# Shaping a nanobody against ribosomal protein uL29

Our starting design is a 119-residue nanobody set against a largely helical surface of large ribosomal subunit protein uL29 from Chlamydiota. Structures here are computed, so read every effect on binding as a prediction, not a measurement.

Target: MARAKKKQEEKDQSIDELRAAAAALDREIFQLRNELSMQKKLEKPHLLKVKRKEKARVLTTITLKQKGVA

Starting binder: QVQLVESGGGLVQAGGSLRLSCAASGITFSTYDTGWYRQAPGKERELVAGIGNIAGIPYYADSVKGRFTISRDNAKNTVYLQMNSLKPEDTAVYYCAADGIFSGSDAYWGQGTQVTVSS

Backbone model:
Amino acid sequence: MARAKKKQEEKDQSIDELRAAAAALDREIFQLRNELSMQKKLEKPHLLKVKRKEKARVLTTITLKQKGVA
Amino acid sequence: QVQLVESGGGLVQAGGSLRLSCAASGITFSTYDTGWYRQAPGKERELVAGIGNIAGIPYYADSVKGRFTISRDNAKNTVYLQMNSLKPEDTAVYYCAADGIFSGSDAYWGQGTQVTVSS
């Protein structure tokens, strides 16, 4: 239950909910990009990669739902 | 060859409006996160507005919320920044950027367009 909760939530989300999640990830990624631009480095360099991977997973889920794979 | 070309900058009086355009060649903007940054004299470059490649829901810095609007025209491969109620503090070189999937080194930048807001 808790171990699969994140993946189950993504499978159960509507396209609109997934788009909202993508927008929240976009805000986090833009904030990290702004930090990099202003400071020429990131305090936590791995976070940008992690957030991009999360966004890519959301993208794939949206694409599958739009193609009617459900 | 990737190229981002900004246009629409210039001199404007406080309270005025400008629309910046960023036309891309060599990439398709709709597959990138795109944004506008600005750098004022003596300051670091800062993110002003961004628009993600999925939801198209824009992000704005607090200093420009309610005054600036980012939009993307995928058919023209162009991103816009509508700047209203301009203030002298908005004076800067404005840069368009397209940010890829990988960290740090994959962003493409334009050469910048000067915006000067006089009192």

Numbering is sequential along each chain, with no antibody scheme. The binder's framework rests on target Phe30, Asn34, Ser37 and Met38. Its CDR2 loop reaches target Ala23, Arg27, Lys55 and Leu59. In CDR1, Asp33 forms a salt bridge with target Lys55 but lies near the like-charged Asp26, while in CDR3, Asp99 pairs with target Arg33 and Arg52. Each variant is built on the running best and compared with it.

## 1. G50I, G52L, G100E, G104L

Binder Gly50 and Gly52 graze target Phe30. Gly100 makes a backbone hydrogen bond to target Arg52, which Gly104 brushes. Does enlarging all four sacrifice binding strength?

Yes, predicted strength drops, and no reliable pose emerges. Glycine takes little room and permits unusual backbone turns, so the replacements may crowd or distort the loops.

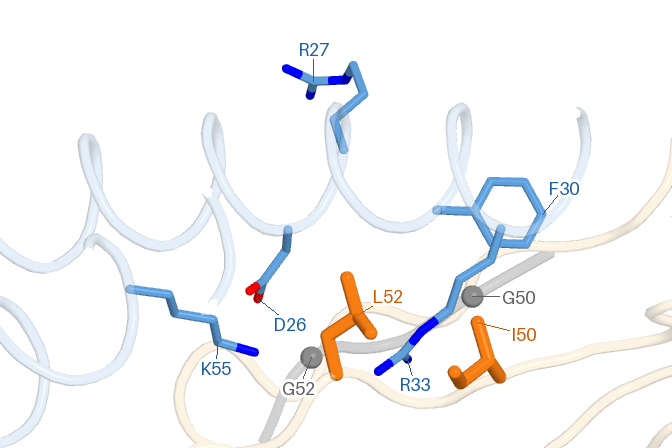
G52L and G50I near target Asp26, Phe30 and Lys55, with old side chains gray, new ones orange and target residues blue. Each close-up shows one of several predicted models, with close polar atoms joined by dashes; the text goes by what most predictions agree on, which may be fewer bonds.

## 2. I54E, A55M, G100N, S103G

Binder Ile54 lies against target Leu59 and bonds through its backbone to Arg19, which Ala55 grazes. Gly100 and Ser103 face target Arg52. What happens to affinity with these substitutions?

Predicted affinity falls, and the placement is uncertain. One possible cost is putting charged glutamate beside a hydrophobic leucine.

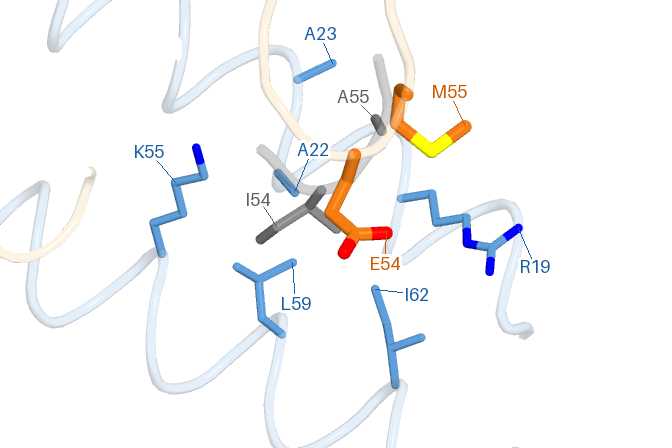
A55M and I54E near target Arg19, Leu59 and Ile62.

## 3. G52L, G100P, S103D

Binder Gly52 skims target Asp26, Phe30 and Lys55, Gly100 bonds to Arg52, and Ser103 brushes that arginine. Tighter or looser binding after these changes?

Looser, the prediction says, with no trustworthy pose. Proline restricts the backbone and lacks an amide hydrogen, which might disturb CDR3, though leucine at 52 is also suspect.

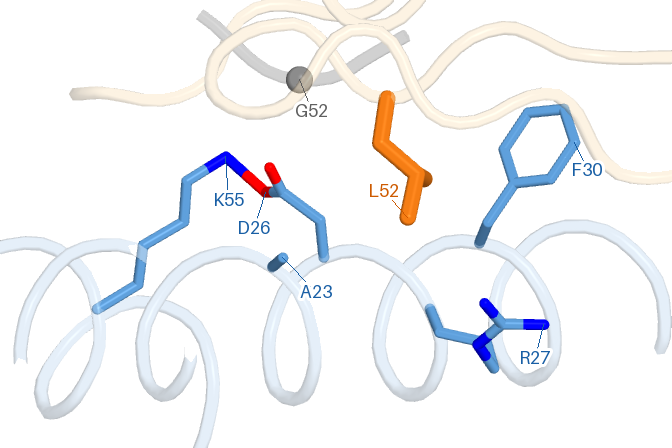
G52L near target Asp26, Phe30 and Lys55.

## 4. G52Y, F102Y, S103L

Binder Gly52 again gains bulk. Phe102 has a backbone hydrogen bond to target Arg52, and Ser103 lies at that arginine's edge. Does this set sacrifice strength?

Yes, modelled binding weakens, without a dependable pose. Every variant enlarging Gly52 has lost so far, suggesting limited room. The starting design remains the running best.

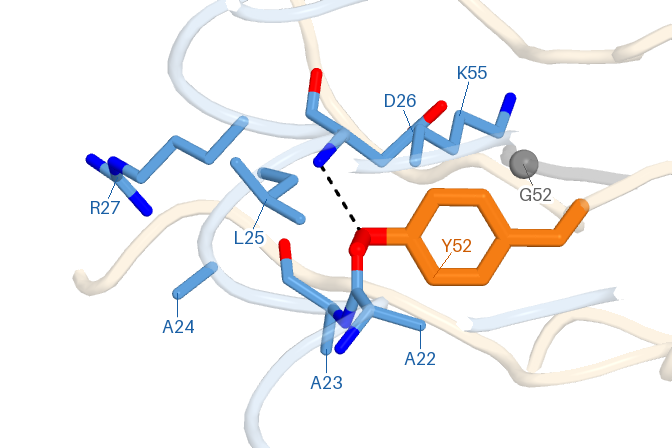
G52Y near target Ala23, Asp26 and Lys55.

## 5. N53Y, Y59T, G100S, I101T

Binder Asn53 hydrogen-bonds to target Lys55, and Tyr59 covers target Arg27, Phe30 and Gln31. Gly100 bonds to target Arg52, which Ile101 grazes. What becomes of affinity?

Predicted affinity rises sharply, and all four substitutions enter the running best. Tyr53 lies against target Lys55, while Thr59 keeps only Phe30. Ser100 has no steady contact, Thr101 still grazes Arg52, and binder Asp33 leaves Phe30. An aromatic ring suits lysine's long carbon chain, and a smaller residue at 59 may let the binder settle, but neither effect is isolated.

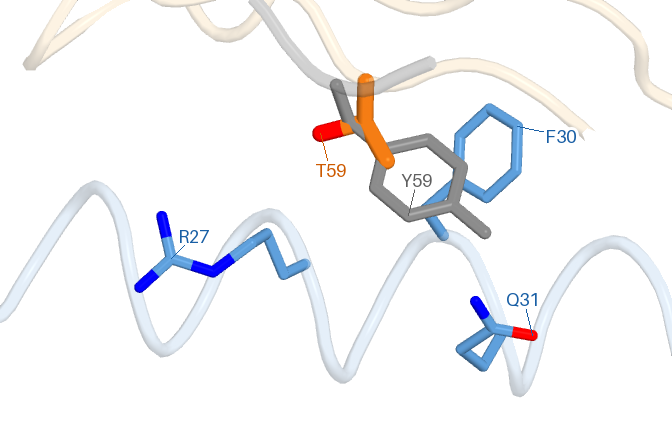
Y59T beside target Arg27, Phe30 and Gln31.

## 6. T59Y, T101G, S105T

Binder Thr59 rests on target Phe30, Thr101 brushes Arg52, and Ser105 has no regular partner. Tighter or looser?

Much looser, by prediction. The binder shifts, and Tyr59 meets target Arg27 instead of Phe30. Gly101 and Thr105 gain backbone hydrogen bonds to target Arg52 and Arg33 respectively, but binder Asp33 loses the salt bridge it had formed with Arg33. The new bonds apparently cannot pay for the displacement.

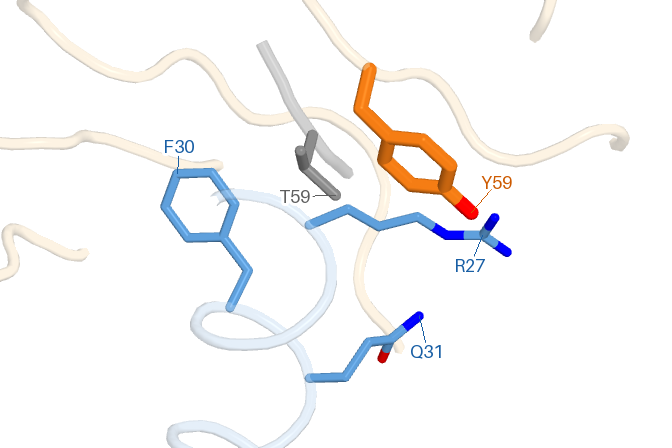
T59Y beside target Arg27, Phe30 and Gln31.

## 7. Y53N, T59Y, T101G, F102Y

In the running best, Tyr53, Thr59 and Phe102 lean on target Lys55, Phe30 and Ala56 respectively, and Thr101 skims Arg52. Is strength sacrificed here?

Yes, heavily, in the prediction. The pose moves, Asn53 finds no steady partner, Tyr59 lands on target Asp26 and Arg27, and Tyr102 leaves Ala56. A similar shift followed the previous variant, casting suspicion on their shared T59Y and T101G.

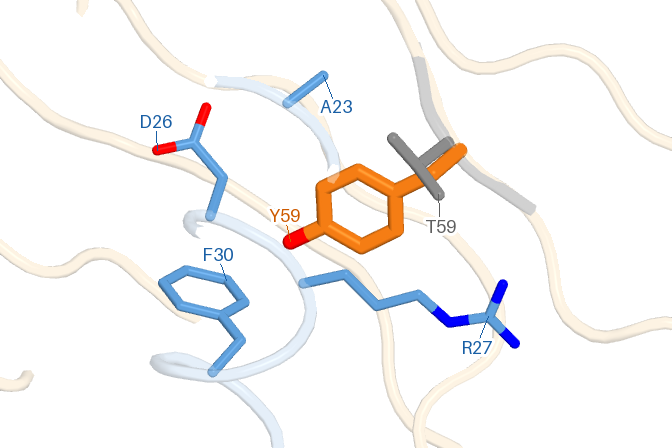
T59Y near target Asp26, Arg27 and Phe30, with the designs superimposed.

## 8. G50I, G52Y, Y53W, I54R

Binder Gly50 grazes target Phe30, and Gly52 grazes Asp26 and Lys55. Tyr53 sits on target Lys55, and Ile54 on Ala22, Lys55 and Leu59. How does affinity respond?

Computed affinity falls as the binder shifts. Ile50 reaches target Phe30 and Arg33, and Tyr52 hydrogen-bonds to Asp26's backbone. However, Trp53 has no lasting contact and Arg54 keeps only Leu59. The added bulk may push CDR2 away from target Lys55.

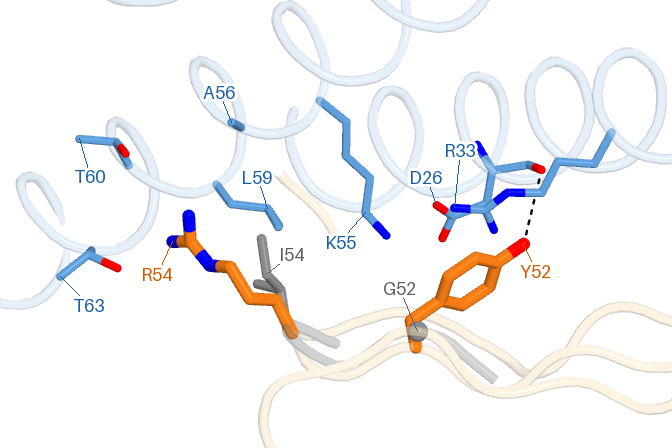
I54R and G52Y near target Asp26, Lys55 and Leu59, with the designs superimposed.

## 9. F29L, D99E, A107D

Binder Asp99 forms salt bridges with target Arg33 and Arg52, while Phe29 and Ala107 make no steady target contact. Tighter or looser?

Tighter, as modelled, and all three substitutions carry into the running best. Glu99 keeps both bridges, and Leu29 and Asp107 stay clear of the target. Binder Asp33 trades target Arg33 and Lys55 for Arg52 as its salt-bridge partner and escapes Asp26. Binder Thr34 gains a backbone hydrogen bond to target Arg33, and Leu47 also rests against that arginine. Glutamate's longer reach may allow this rearrangement, though its companions could contribute.

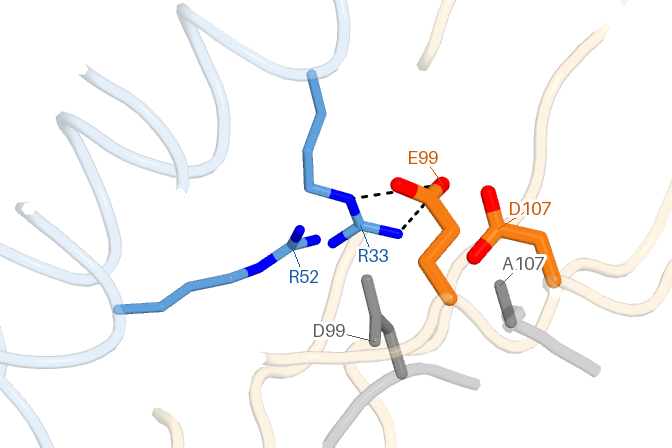
D99E and A107D, shown with target Arg33 and Arg52.

## 10. D33L, G50V, T59S, S100D

Binder Asp33 now lies against target Arg33 and pairs with Arg52, to which Ser100's backbone also bonds. Gly50 grazes target Phe30, and Thr59 touches Arg27 and Phe30. Do these substitutions cost strength?

Yes, the predicted loss is large. In a shifted pose, Leu33 and Val50 gather on target Asp26 and Phe30, Ser59 makes only glancing contact, and Asp100 has no partner. The framework loses contacts with target Ser37. Hydrophobic packing seems a poor trade for the salt bridge.

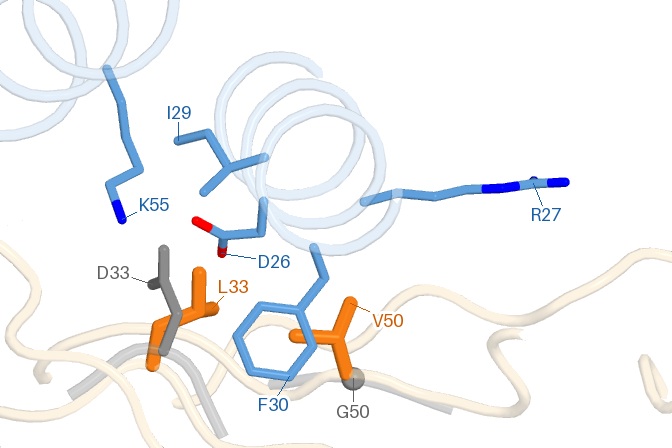
D33L and G50V near target Asp26, Ile29 and Phe30, with the designs superimposed.

## 11. D33A, S100T, F102M

Binder Asp33 and Ser100 both hold target Arg52, and Phe102 rests on Ala56. What happens to affinity?

Predicted affinity plunges, and no convincing pose remains. Alanine cannot form a salt bridge, a plausible cause, though the CDR3 changes may matter too.

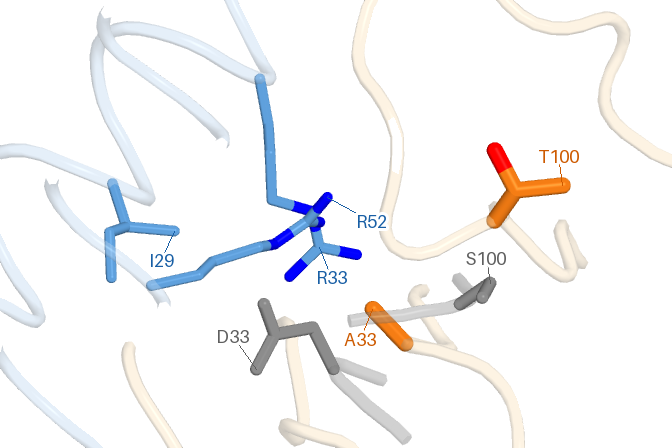
D33A and S100T near target Ile29, Arg33 and Arg52.

## 12. Y53K, E99Q, T101V

Binder Tyr53 now nestles against target Lys55 and Ala56, hydrogen-bonding to Lys55 and to the backbone of Arg52 and Ala56. Glu99 bridges target Arg33 and Arg52, and Thr101 leans on Arg52. Tighter or looser?

Far looser, the models suggest. The binder moves, and Lys53 and Val101 lose steady contact. Gln99 touches target Phe30 and Arg33 but forms no salt bridge. Removing an acid and adding a base probably suits this positive patch badly.

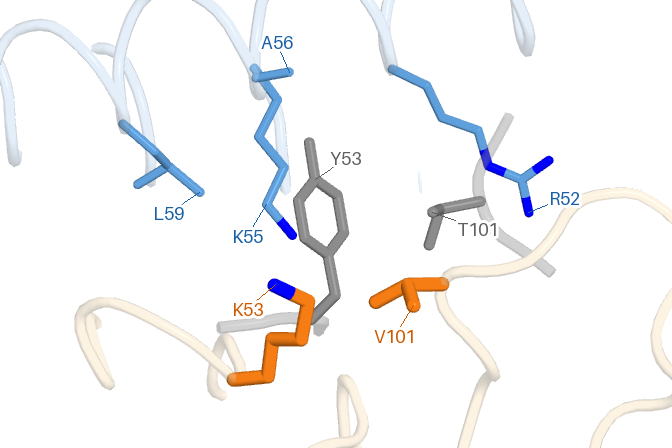
Y53K and T101V near target Arg52, Lys55 and Ala56.

## 13. T34Y, I54F, T59V

Binder Thr34 bonds through its backbone to target Arg33, Ile54 touches Leu59, and Thr59 touches Arg27 and Phe30. Does this trio sacrifice strength?

Yes, predicted strength drops steeply. Phe54 adds target Ile62 and Val59 adds Ala23, but Tyr34 loses the hydrogen bond. The shifted pose takes binder Asp33 from target Arg52 back toward Lys55 and the like-charged Asp26, which may outweigh the extra packing.

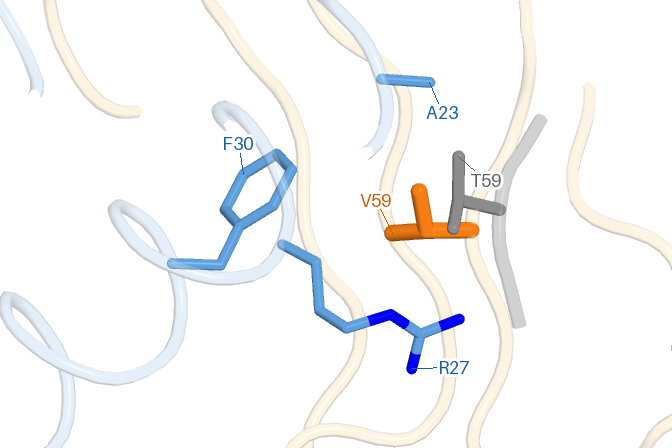
T59V near target Ala23, Arg27 and Phe30, with the designs superimposed.

## 14. T34S, G35P, I54L, G56N

Binder Thr34 bonds to target Arg33, which Gly35 brushes. Ile54 meets target Leu59, and Gly56 skims Asp26 and Lys55. Where does affinity go?

Far down, according to the prediction. Leu54 keeps target Leu59 and Asn56 has no steady partner, while Ser34 and Pro35 end up by Phe30. In this displaced pose, binder Asp33 loses both target arginines. Proline may be reshaping the nearby backbone.

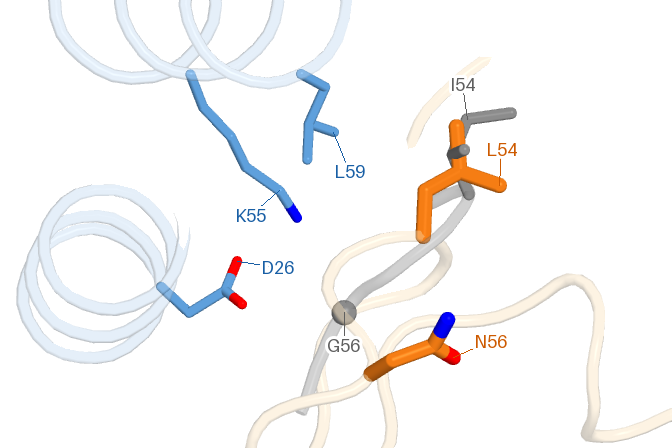
I54L and G56N near target Asp26, Lys55 and Leu59.

## 15. Y53N, E99G, S100K, T101G

Binder Tyr53 grips target Lys55 and Ala56, Glu99 pairs with Arg33 and Arg52, and Ser100 and Thr101 engage Arg52. Tighter or looser?

Looser is the prediction. The pose shifts, leaving Asn53 hydrogen-bonded to target Lys55 and the three new CDR3 residues near Arg33, to which Gly101's backbone bonds. Binder Asp33 now pairs with target Arg33, perhaps partly offsetting the missing glutamate.

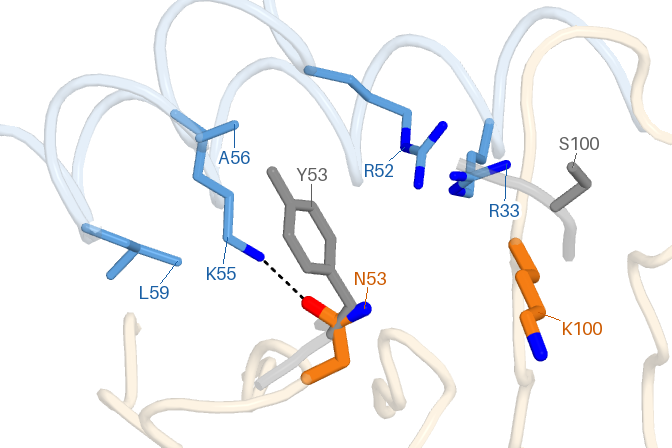
Y53N and S100K near target Arg33, Arg52 and Lys55.

## 16. D33T, A55S, G56R

Binder Asp33 pairs with target Arg52, while Ala55 and Gly56 both graze Asp26, with Leu59 and Lys55 nearby. Is strength given up?

Yes, predicted binding is far weaker, with no reliable placement. Threonine is polar but uncharged, so the salt bridge cannot survive, and arginine might clash with target Lys55.

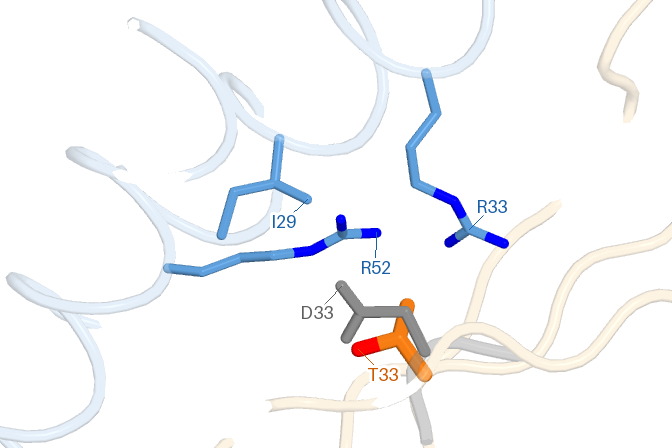
D33T near target Ile29, Arg33 and Arg52, with the designs superimposed.

## 17. D33Q, G50M, G56F, E99W

Binder Asp33 and Glu99 engage target Arg33 and Arg52. Gly50 brushes target Phe30, and Gly56 brushes Asp26. What happens to affinity?

Expected affinity collapses, and the pose is unresolved. Losing both acids probably leaves the arginines without countercharges, while the added bulk may crowd the interface.

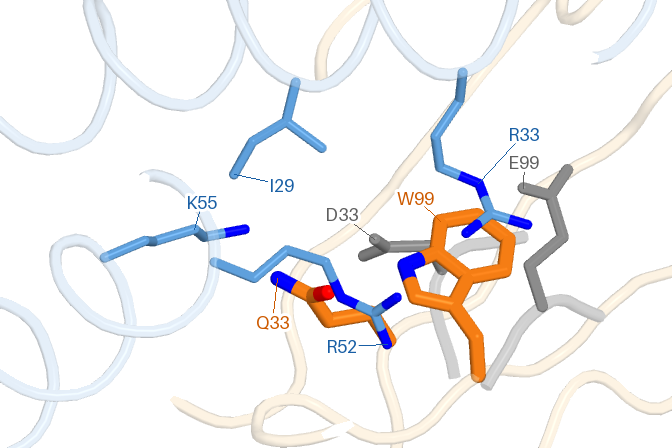
D33Q and E99W near target Arg33, Arg52 and Lys55.

## 18. I54Y, A55L, T59I, E99R

Binder Ile54 rests on target Leu59, which Ala55 grazes. Thr59 meets target Arg27 and Phe30, and Glu99 bridges Arg33 and Arg52. Tighter or looser?

Much looser in the prediction, with no credible pose. An arginine facing two target arginines should be repelled, although the three larger CDR2 side chains may share the blame.

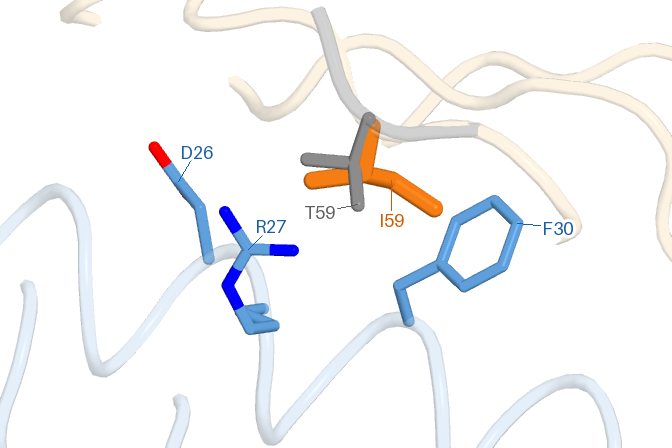
T59I near target Asp26, Arg27 and Phe30, with the designs superimposed.

## What does this target want?

The best design is variant 9, carrying F29L, N53Y, Y59T, D99E, G100S, I101T and A107D. It is predicted to bind far better than the start, with a confidently modelled interface.

Final binder: QVQLVESGGGLVQAGGSLRLSCAASGITLSTYDTGWYRQAPGKERELVAGIGYIAGIPTYADSVKGRFTISRDNAKNTVYLQMNSLKPEDTAVYYCAAESTFSGSDDYWGQGTQVTVSS

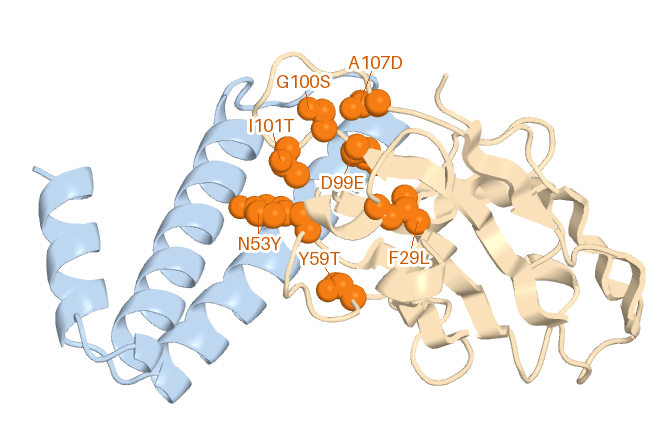
The final complex, with the target pale blue, the binder pale orange and side chains that differ from the start as orange spheres.

Substitutions always came in groups, so lessons about single positions are inferences. The predictions favor acids at binder positions 33 and 99, facing target Arg33 and Arg52. They favor tyrosine at 53 against target Lys55 and Ala56, isoleucine at 54 on Leu59, and compact threonine at 59 over Arg27 and Phe30. Small polar Ser100 and Thr101 attend target Arg52, with Phe102 on Ala56. Binder Thr34 bonds to target Arg33, and the unchanged framework residues Tyr37, Glu44, Arg45 and Leu47 hold the target from Phe30 to Lys40.

The predictions disfavor neutralizing either acid, adding positive charge near the target's arginines and lysine, and replacing binder glycines 35, 50, 52 and 56. Above all, they favor preserving the pose, since every variant that shifts it fares worse, whatever new contacts it makes.